# Replacements in an antibody Fv modeled against Candida albicans cyclin-4

Target, the cyclin N-terminal domain of G2/mitotic-specific cyclin-4: EIFNYLHELENKFTPDPNYMDFQDDLKWEMRAVLIDWVVQVHARFNLFSETLYLTVNYIDRFLSKRRVSLSRFQLVGAVALFIAAKYEEINCPTVQEIAYMADNAYSIDEFLKAERFMIDVLEFDL

Starting Fv: VH: QITLKESGPTLVKPTQTLTLTCTVSGFDLELKTIHWIRQPPGKALEWLGVIGIFNPVFYNAAFMSRLTITKDNSKNQVVLTMNNMDPVDTATYYCARTDSDIRTIGYWGQGTLVTVSS VL: DIQMTQSPSSLSASVGDRVTITCKASQDIDDYLAWYQQKPGKAPKLLIYDATSRYTGVPDRFSGSGYGTDFTFTISSLQPEDIATYFCQQYDDLPYTFGQGTKLEIK

Predicted complex (target, then binder):
């Protein structure tokens, strides 16, 4: 019935509340740093509030499923924002604009590969 | 012309806190990434941490409990604070900037030698 | 942390000689490797990035090669002004790590 179906969807899209226990290089303090940075990038592009909510959800879901090195942690944030913006915004920032906010630490090719990987990990339910 | 210059004390006693200031010019600090790196005498360089656009900070785990890096864009300054200094922390300290076109450090300050002695 | 092992630790050569320095990473770092020159009392100066690319203003005699774990830095014809310590750096993962350096002297 519909209550059971809705509960099953909620569980599928709910991040593991203890996912940092299984990360090798990351701690909860670092998540706070990443989210603060994402908030500032979101504000810089004047994006909708729902975009930010989705971005945080995507970050937490991805980190619940894959281990991430510290050097790629900011890439996860940037890619999550880009994916969220593509679904929620009429005028989505370009991949070049998003990459610039990370001081081009990641090439456009690396960014786009990470985007595809994140979509695959999140099971196309974006 | 892109410049970075480290300033602060050259002599620190054990257990004291070191504060170094990196003053930059020739670029918009708000939009650039600054690293702190040190070199103990006769030893390899050691990466300490980085502060990026909108001030995300990542530290080397070996130093994380003692380090704070902050950025004041209006003063063109990045500040390193390192608590509980020990003689093994004697080193030349550099601030350095990422070159966005190459994804690694392209510009270095001249460095400042900090001696920690009892 | 990714360890960078550099050899030799010191090297003596004549002007005009070909000089080769190697660097080995403890894990695959693709081509995320840089080479620096450091003269006494001076800051490091970037010579090579992405294992093989010369940085802006770097003379043609400096080159790099390698991919994965084994990297080589070459000075094709040594000049008197090339007296320095040379070291590699990986930037595949944080913390960035550096080779211990090769001190180059002119005979």
């Amino acid at each position: 019935e519909i209550f059971n179906y809705l509960h099953e969807l909620e569980n599928k899209f709910t991040p593991d509340p203890n996912y940092m226990d299984f990360q090798d290089d990351l701690k909860w303090e670092m998540r706070a740093v990443l989210i603060d940075w994402v908030v500032q990038v979101h504000a810089r592009f004047n994006l909708f509030s729902e975009t930010l909510y989705l971005t945080v959800n995507y970050i937490d879901r991805f980190l619940s499923k894959r281990r991430v090195s510290l050097s790629r942690f900011q890439l996860v944030g940037a890619v999550a924002l880009f994916i969220a913006a593509k679904y929620e915004e009429i005028n989505c920032p370009t991949v070049q604009e998003i990459a610039y906010m990370a001081d081009n630490a990641y090439s456009i090719d690396e960014f786009l590969k990470a985007e595809r990987f994140m979509i695959d990990v999140l099971e196309f339910d974006l | 012309q892109i410049t970075l210059k480290e300033s602060g004390p050259t002599l620190v006693k054990p257990t004291q806190t070191l504060t170094l200031t990196c003053t930059v010019s020739g670029f918009d600090l708000e939009l650039k990434t600054i690293h702190w790196i040190r070199q103990p005498p006769g030893k390899a360089l050691e990466w300490l941490g980085v502060i990026g656009i909108f001030n995300p900070v990542f530290y080397n785990a070996a130093f994380m409990s003692r380090l704070t890096i902050t950025k004041d864009n209006s003063k063109n300054q990045v500040v390193l604070t390192m608590n509980n200094m020990d003689p093994v922390d004697t080193a030349t300290y550099y601030c350095a900037r990422t070159d966005s076109d190459i994804r690694t450090i392209g510009y270095w300050g001249q460095g400042t030698l900090v001696t920690v002695s009892s | 942390d990714i360890q960078m092992t550099q050899s030799p630790s010191s090297l003596s050569a004549s002007v005009g000689d070909r000089v080769t320095i190697t660097c080995k990473a403890s894990q695959d770092i693709d081509d995320y490797l840089a080479w620096y020159q450091q003269k006494p009392g001076k800051a490091p100066k970037l010579l090579i990035y992405d294992a093989t690319s010369r940085y802006t203003g770097v003379p043609d005699r400096f080159s790099g090669s390698g991919y994965g774990t084994d990297f080589t830095f070459t000075i094709s014809s040594l000049q008197p002004e090339d007296i320095a310590t040379y070291f590699c750096q990986q930037y595949d993962d944080l913390p960035y790590t550096f080779g211990q350096g090769t001190k180059l002297e002119i005979k």

The site combined a largely hydrophobic helical surface around target Trp37 and Met101, a loop carrying Asp103, and a patch around Leu70, Ser71 and Arg72. In the starting model, CDR-H2 covered the first, CDR-H1 and CDR-H3 met the second, and CDR-L3 lay against the third. Numbering is sequential along each chain, and residues without a heavy-chain or light-chain label belong to the target. All structures and binding effects were computed and would need experimental confirmation.

## Heavy-chain T33S and I53V

When heavy-chain T33S and I53V were modeled, the stability of the complex was essentially unaffected. Heavy-chain Ser33 kept the hydrogen bonds to Asp103, while heavy-chain Val53 still touched Trp37 and Met101 but no longer Asp103. Each replacement removed only a methyl group, apparently a tolerable loss. The starting design remained the baseline.

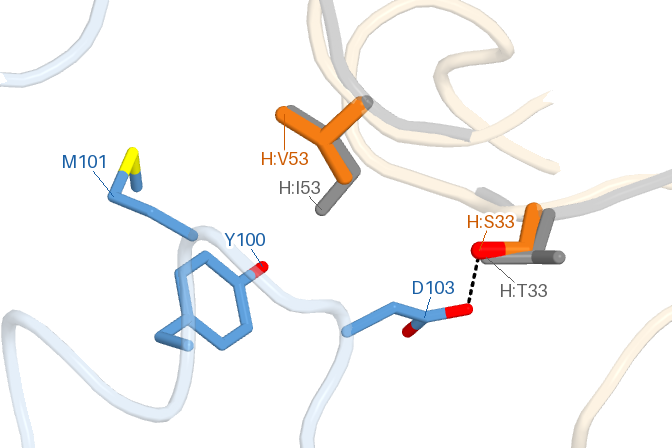
Heavy-chain T33S and I53V near target Tyr100, Met101 and Asp103, with old side chains gray, new ones orange and target residues blue. In every panel, a dashed line is a polar contact in that particular model; the discussion ignores those that don't recur across predictions.

## Heavy-chain L31K and P56F

With heavy-chain L31K and P56F, the complex was predicted to be more stable. In CDR-H2, heavy-chain Pro56 had touched only Trp37, whereas phenylalanine also reached Val33, Leu34 and Gln74. Neighboring heavy-chain Val57 settled against Val33, while heavy-chain position 31 stayed peripheral. Fuller coverage of the hydrophobic surface was a plausible cause, although neither replacement was tested alone. Both entered the baseline.

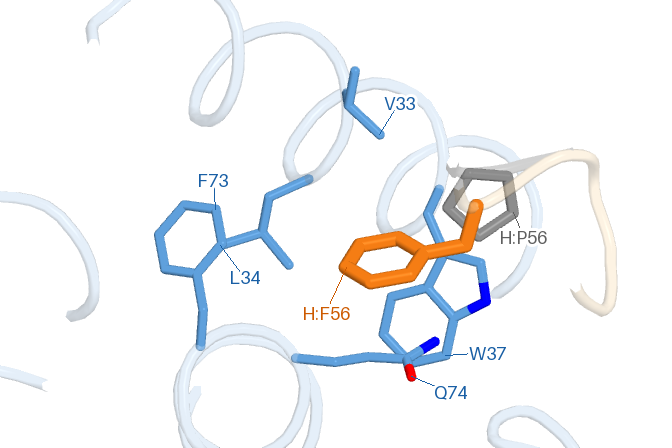
Heavy-chain P56F near target Val33, Leu34, Trp37 and Gln74.

## Heavy-chain K32H and T33R

With heavy-chain K32H and T33R applied, predicted binding was greatly reduced, and the pair was dropped. In the baseline, heavy-chain Lys32 formed a salt bridge with Asp103, and heavy-chain Thr33 hydrogen-bonded to it. The mutant could not be placed reliably. A mostly neutral histidine and a bulky arginine may have fitted poorly around this carboxylate.

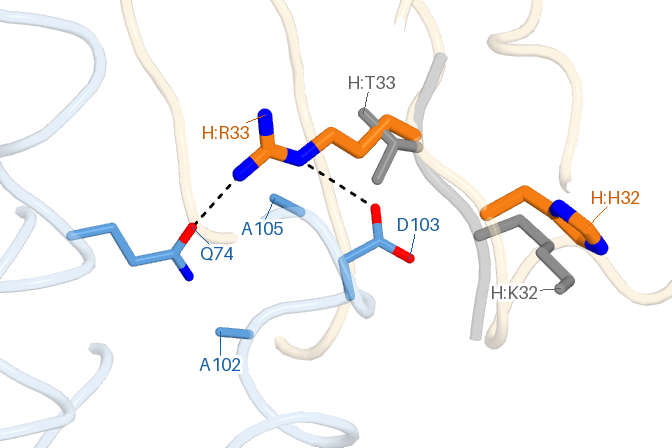
Heavy-chain K32H and T33R near target Gln74, Ala102, Asp103 and Ala105.

## Heavy-chain I53V and F54L

Introducing heavy-chain I53V and F54L gave a decline in computed binding. Like the phenylalanine, heavy-chain Leu54 lay against Trp37, Gln40, Val41 and Met101, and heavy-chain Val53 gained a backbone hydrogen bond to Trp37. Farther away, heavy-chain Phe58 left Leu70, and light-chain Asp93 lost a hydrogen bond to Ser71. The local contacts did not explain the decline, and the baseline stood.

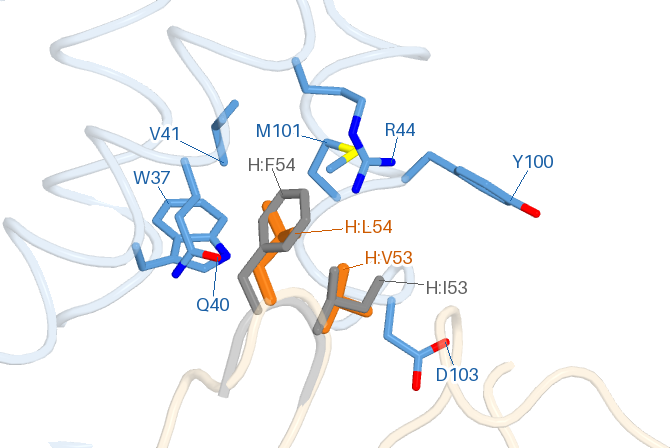
Heavy-chain I53V and F54L near target Trp37, Gln40, Val41 and Met101.

## Heavy-chain F54L and light-chain D30S

The predicted effect of heavy-chain F54L with light-chain D30S was negative. Heavy-chain Leu54 lost the ring's contact with Trp37, and the salt bridge from heavy-chain Lys32 to Asp103 disappeared, although heavy-chain Glu30 paired with Arg44. Light-chain position 30 made no persistent contact in either form, suggesting a heavy-chain cause. Neither replacement was kept.

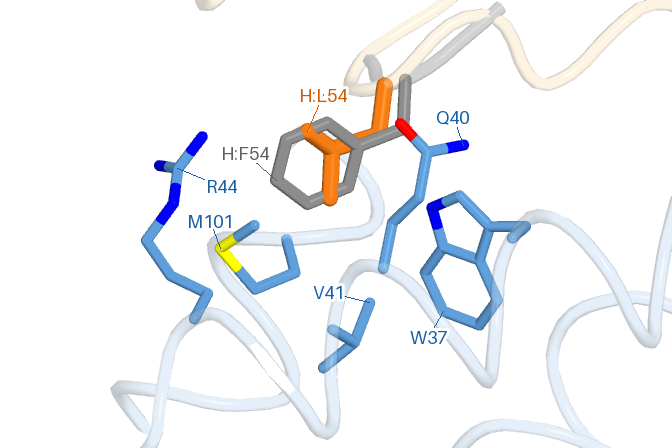
Heavy-chain F54L near target Trp37, Gln40, Val41, Arg44 and Met101.

## Heavy-chain F54L, F56L and F58L, and light-chain D92L

The mutant combining heavy-chain F54L, F56L and F58L with light-chain D92L was expected to bind more weakly than the baseline. Heavy-chain Leu54 lost Trp37, heavy-chain Leu56 lost Val33 and Leu34, and heavy-chain Leu58 lost Phe73. Light-chain Leu92 could not retain the salt bridge to Arg72. Thinner hydrophobic coverage may have contributed, and the set was discarded.

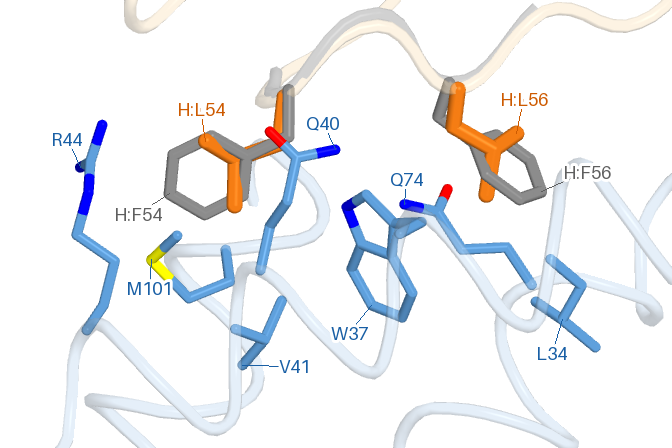
Heavy-chain F54L and F56L near target Leu34, Trp37, Gln74 and Met101.

## Heavy-chain T33N and light-chain D93S

When heavy-chain T33N and light-chain D93S were modeled, the complex was destabilized. Heavy-chain Asn33 bonded to the Ala102 backbone in place of threonine's side-chain bond to Asp103. Light-chain Ser93 gave up aspartate's hydrogen bonds to Ser71, and these losses perhaps outweighed any relief of repulsion from Asp25. The baseline was retained.

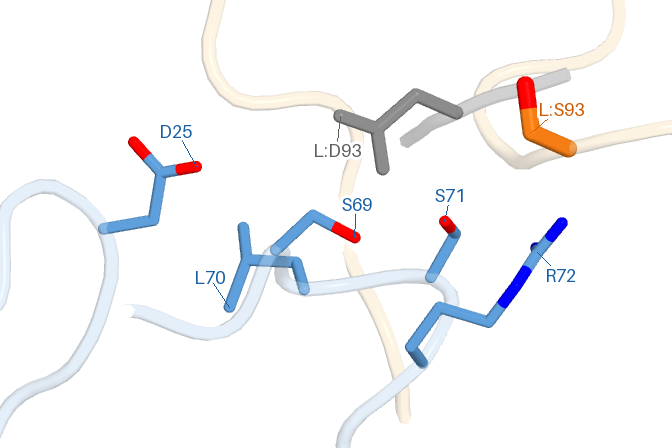
Light-chain D93S near target Asp25, Ser71 and Arg72.

## Heavy-chain K31I and F54A

On acquiring heavy-chain K31I and F54A, the Fv was predicted to form a far less stable complex. Heavy-chain Ile31 made closer contact with Tyr100, but heavy-chain Ala54 kept only its backbone hydrogen bond to Gln40. A methyl group was probably too small to cover Trp37, Val41 and Met101. Neither replacement was carried forward.

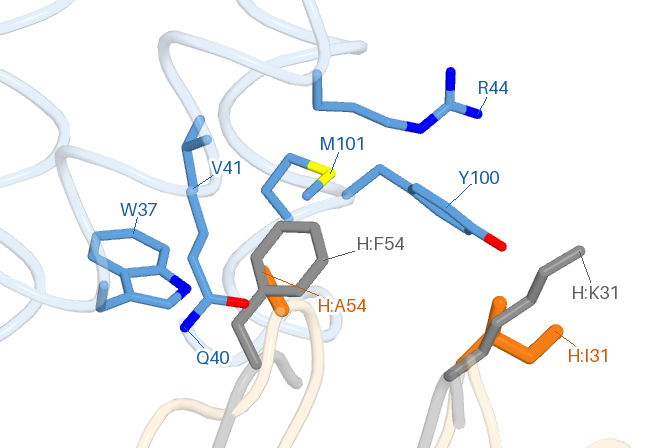
Heavy-chain K31I and F54A near target Trp37, Val41, Tyr100 and Met101.

## Heavy-chain F56Y and light-chain D92Q

With heavy-chain F56Y and light-chain D92Q applied, modeled binding was sharply reduced, leaving the baseline unchanged. No dependable binding orientation emerged. The added hydroxyl may have been unwelcome where phenylalanine had met Val33, Leu34 and Trp37, while glutamine removed the charge that had paired with Arg72. The two effects could not be separated.

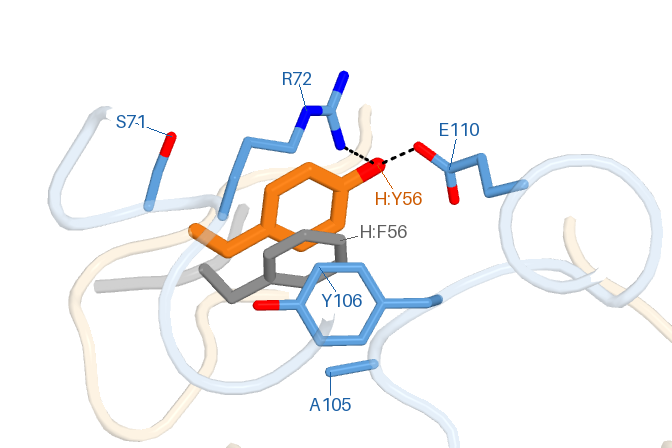
Heavy-chain F56Y, with the baseline superposed on the mutant's pose and target Ser71, Arg72, Ala105, Tyr106 and Glu110 drawn.

## Heavy-chain K31G and light-chain D92Y

Introducing heavy-chain K31G and light-chain D92Y gave a slight improvement in predicted binding. Heavy-chain Gly31, like the lysine, only grazed Tyr100 and Asp103. Light-chain Tyr92 kept the backbone hydrogen bond to Ser71 but lost the interactions with Arg72, and heavy-chain Lys32 lost its salt bridge. These contacts did not account for the gain. Both replacements joined the baseline.

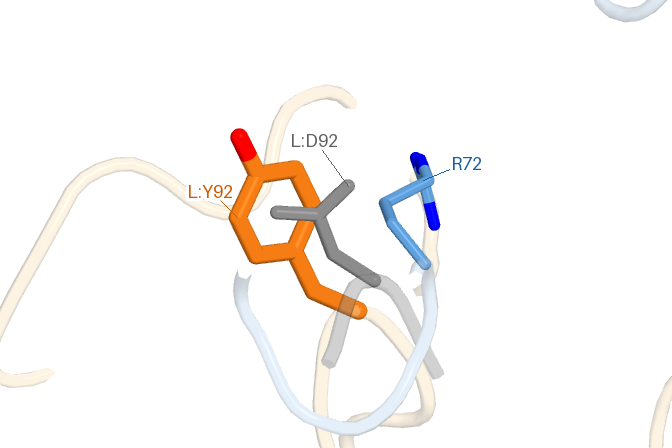
Light-chain D92Y near target Arg72.

## Heavy-chain F54W and light-chain D93T

The computed effect of heavy-chain F54W with light-chain D93T was strongly negative. Heavy-chain Trp54 lost contact with Arg44 and the backbone hydrogen bond to Gln40, and adjacent heavy-chain Ile53 came away from Met101 and Asp103, suggesting that the larger ring displaced the loop. Light-chain Thr93 also lacked aspartate's hydrogen bonds to Leu70 and Ser71. Both replacements were dropped.

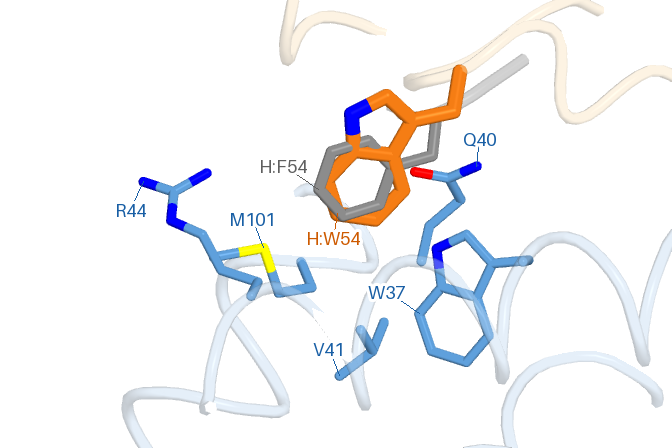
Heavy-chain F54W near target Trp37, Gln40, Val41, Arg44 and Met101.

## Heavy-chain G31P, F54L and V57I, and light-chain Y92D

For heavy-chain G31P, F54L and V57I with light-chain Y92D, binding was expected to be weaker than the baseline's. Heavy-chain Pro31 stayed peripheral, heavy-chain Leu54 lost Arg44, and heavy-chain Ile57 only brushed Val33, against which valine had rested. Light-chain Asp92 restored the salt bridge to Arg72, apparently without offsetting the other changes. The baseline stood.

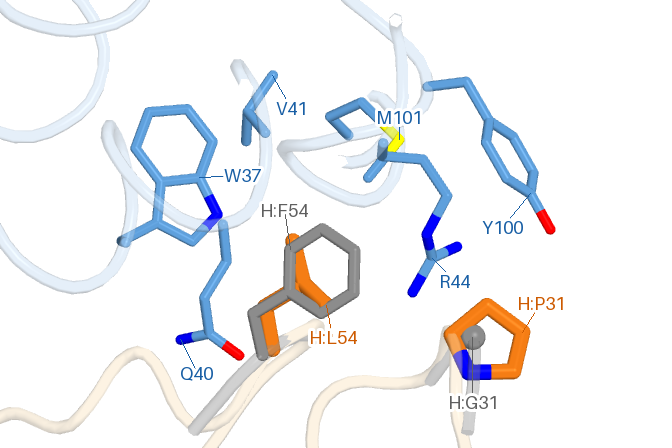
Heavy-chain G31P and F54L near target Trp37, Arg44, Tyr100 and Met101.

## Heavy-chain F56S and light-chain L94F

When heavy-chain F56S and light-chain L94F were modeled, the complex was severely destabilized, and its geometry was uncertain. A small polar serine presumably could not replace the ring against Val33, Leu34 and Trp37, and light-chain Phe94 may have crowded Leu70, where leucine had fitted. Neither was retained.

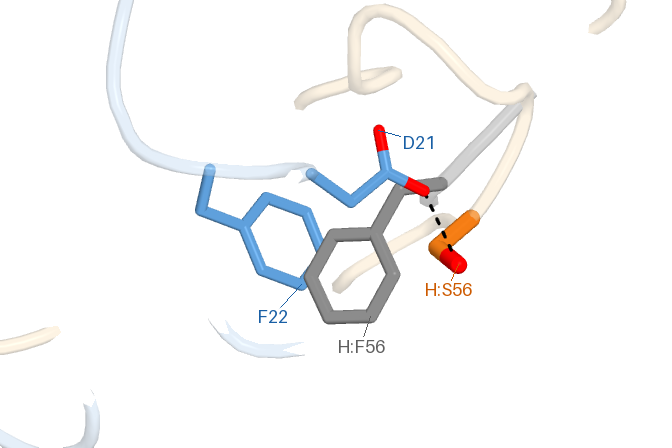
Heavy-chain F56S, with the baseline superposed on the mutant's pose and target Asp21 and Phe22 drawn.

## Heavy-chain G31N and N55M

With heavy-chain G31N and N55M, the complex was predicted to be about as stable as before. Heavy-chain Asn31 rested on Tyr100, which glycine had scarcely reached, while heavy-chain position 55 still made no lasting contact. Elsewhere, salt bridges formed to Arg44 and Asp103, and that to Glu110 was lost. Both positions seemed tolerant, and the baseline was unchanged.

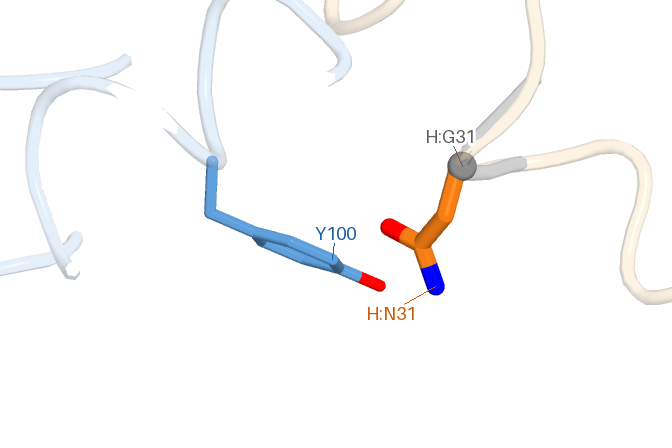
Heavy-chain G31N near target Tyr100.

## Heavy-chain F54N and N55M

With heavy-chain F54N and N55M applied, predicted binding fell steeply, and the pair was discarded. No reliable complex was obtained. Because the methionine had been tolerated in the preceding mutant, the likelier cause was polar heavy-chain Asn54 replacing the ring that had covered Trp37, Val41 and Met101.

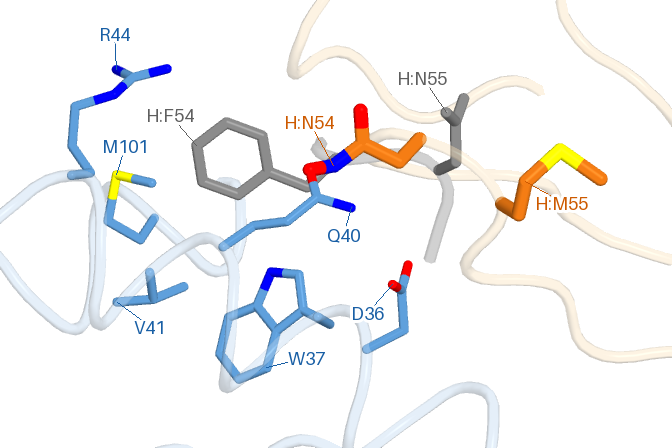
Heavy-chain F54N and N55M near target Asp36, Trp37, Val41 and Met101.

## Heavy-chain F54G and light-chain Y91R

Introducing heavy-chain F54G and light-chain Y91R gave a large decline in computed binding, with no well-defined placement of the Fv. Glycine removed the side chain that had filled the surface between Trp37 and Met101. Light-chain Tyr91 had made no stable target contact, although arginine there might have disturbed CDR-L3. The baseline was kept.

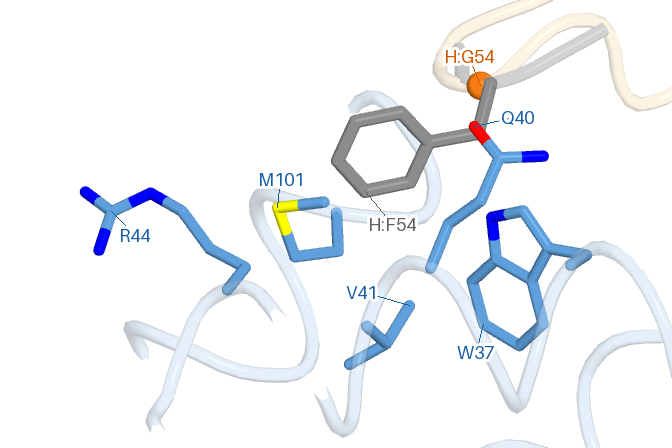
Heavy-chain F54G near target Trp37, Gln40, Val41, Arg44 and Met101.

## Heavy-chain I53V, F54L and F58L, and light-chain Y92D

The predicted effect of heavy-chain I53V, F54L and F58L with light-chain Y92D was positive, and this mutant became the baseline. Heavy-chain Val53 gained a backbone hydrogen bond to Trp37. Heavy-chain Leu54 kept the ring's contacts except Arg44, which paired with heavy-chain Glu30. Heavy-chain Leu58 lay on Leu70 instead of Met30 and Phe73, while light-chain Asp92 lost the backbone bond to Ser71.

The earlier, unfavorable heavy-chain I53V and F54L mutant differed from this one only in having heavy-chain Lys31 and Phe58. The benefit therefore seemed to depend on the combination.

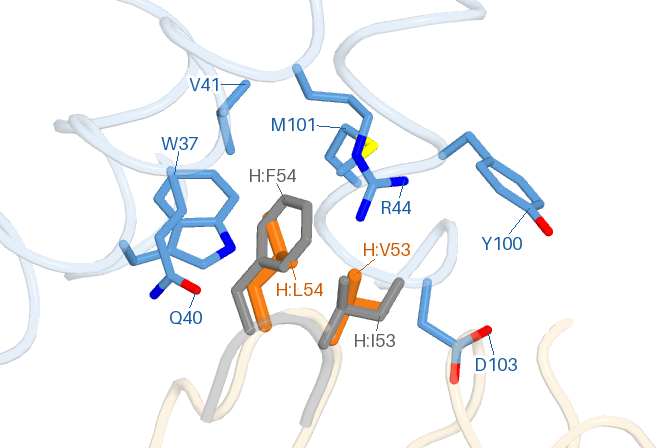
Heavy-chain I53V and F54L near target Trp37, Gln40, Arg44, Met101 and Asp103.

## Final design and preferences of the site

Best design overall: VH: QITLKESGPTLVKPTQTLTLTCTVSGFDLEGKTIHWIRQPPGKALEWLGVIGVLNFVLYNAAFMSRLTITKDNSKNQVVLTMNNMDPVDTATYYCARTDSDIRTIGYWGQGTLVTVSS VL: DIQMTQSPSSLSASVGDRVTITCKASQDIDDYLAWYQQKPGKAPKLLIYDATSRYTGVPDRFSGSGYGTDFTFTISSLQPEDIATYFCQQYDDLPYTFGQGTKLEIK

This Fv carried heavy-chain L31G, I53V, F54L, P56F and F58L with the original light chain. Its interface was modeled with confidence, and its predicted binding was far better than that of the starting design.

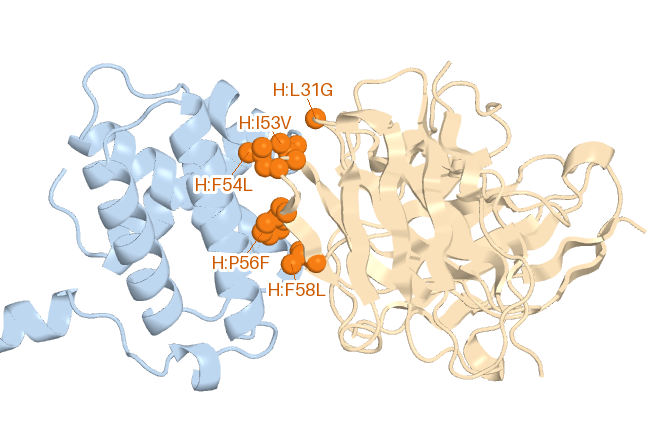
The final complex, with the target pale blue, the binder pale orange and side chains differing from the start as orange spheres.

The predictions favored a hydrophobic CDR-H2 surrounding Trp37. At heavy-chain position 56 they preferred phenylalanine, which reached Val33, Leu34 and Gln74. Mutants containing proline, leucine, tyrosine or serine there fared worse, though always alongside other differences. Heavy-chain position 54 suited phenylalanine or, in a compatible background, leucine against Val41 and Met101. Every mutant with glycine, alanine, asparagine or tryptophan there fared far worse. Nonpolar residues at heavy-chain positions 53, 57 and 58 and light-chain position 94 completed the packing on Met101, Val33 and Leu70.

Around this core, the predictions favored a small hydroxyl side chain at heavy-chain position 33 for Asp103, and aspartate at light-chain position 93 for Ser71. Heavy-chain position 31 and light-chain position 92 were more permissive, and extra salt bridges did not reliably help. Overall, the models favored preserving these hydrogen bonds while avoiding tiny, polar or oversized side chains at heavy-chain positions 54 and 56.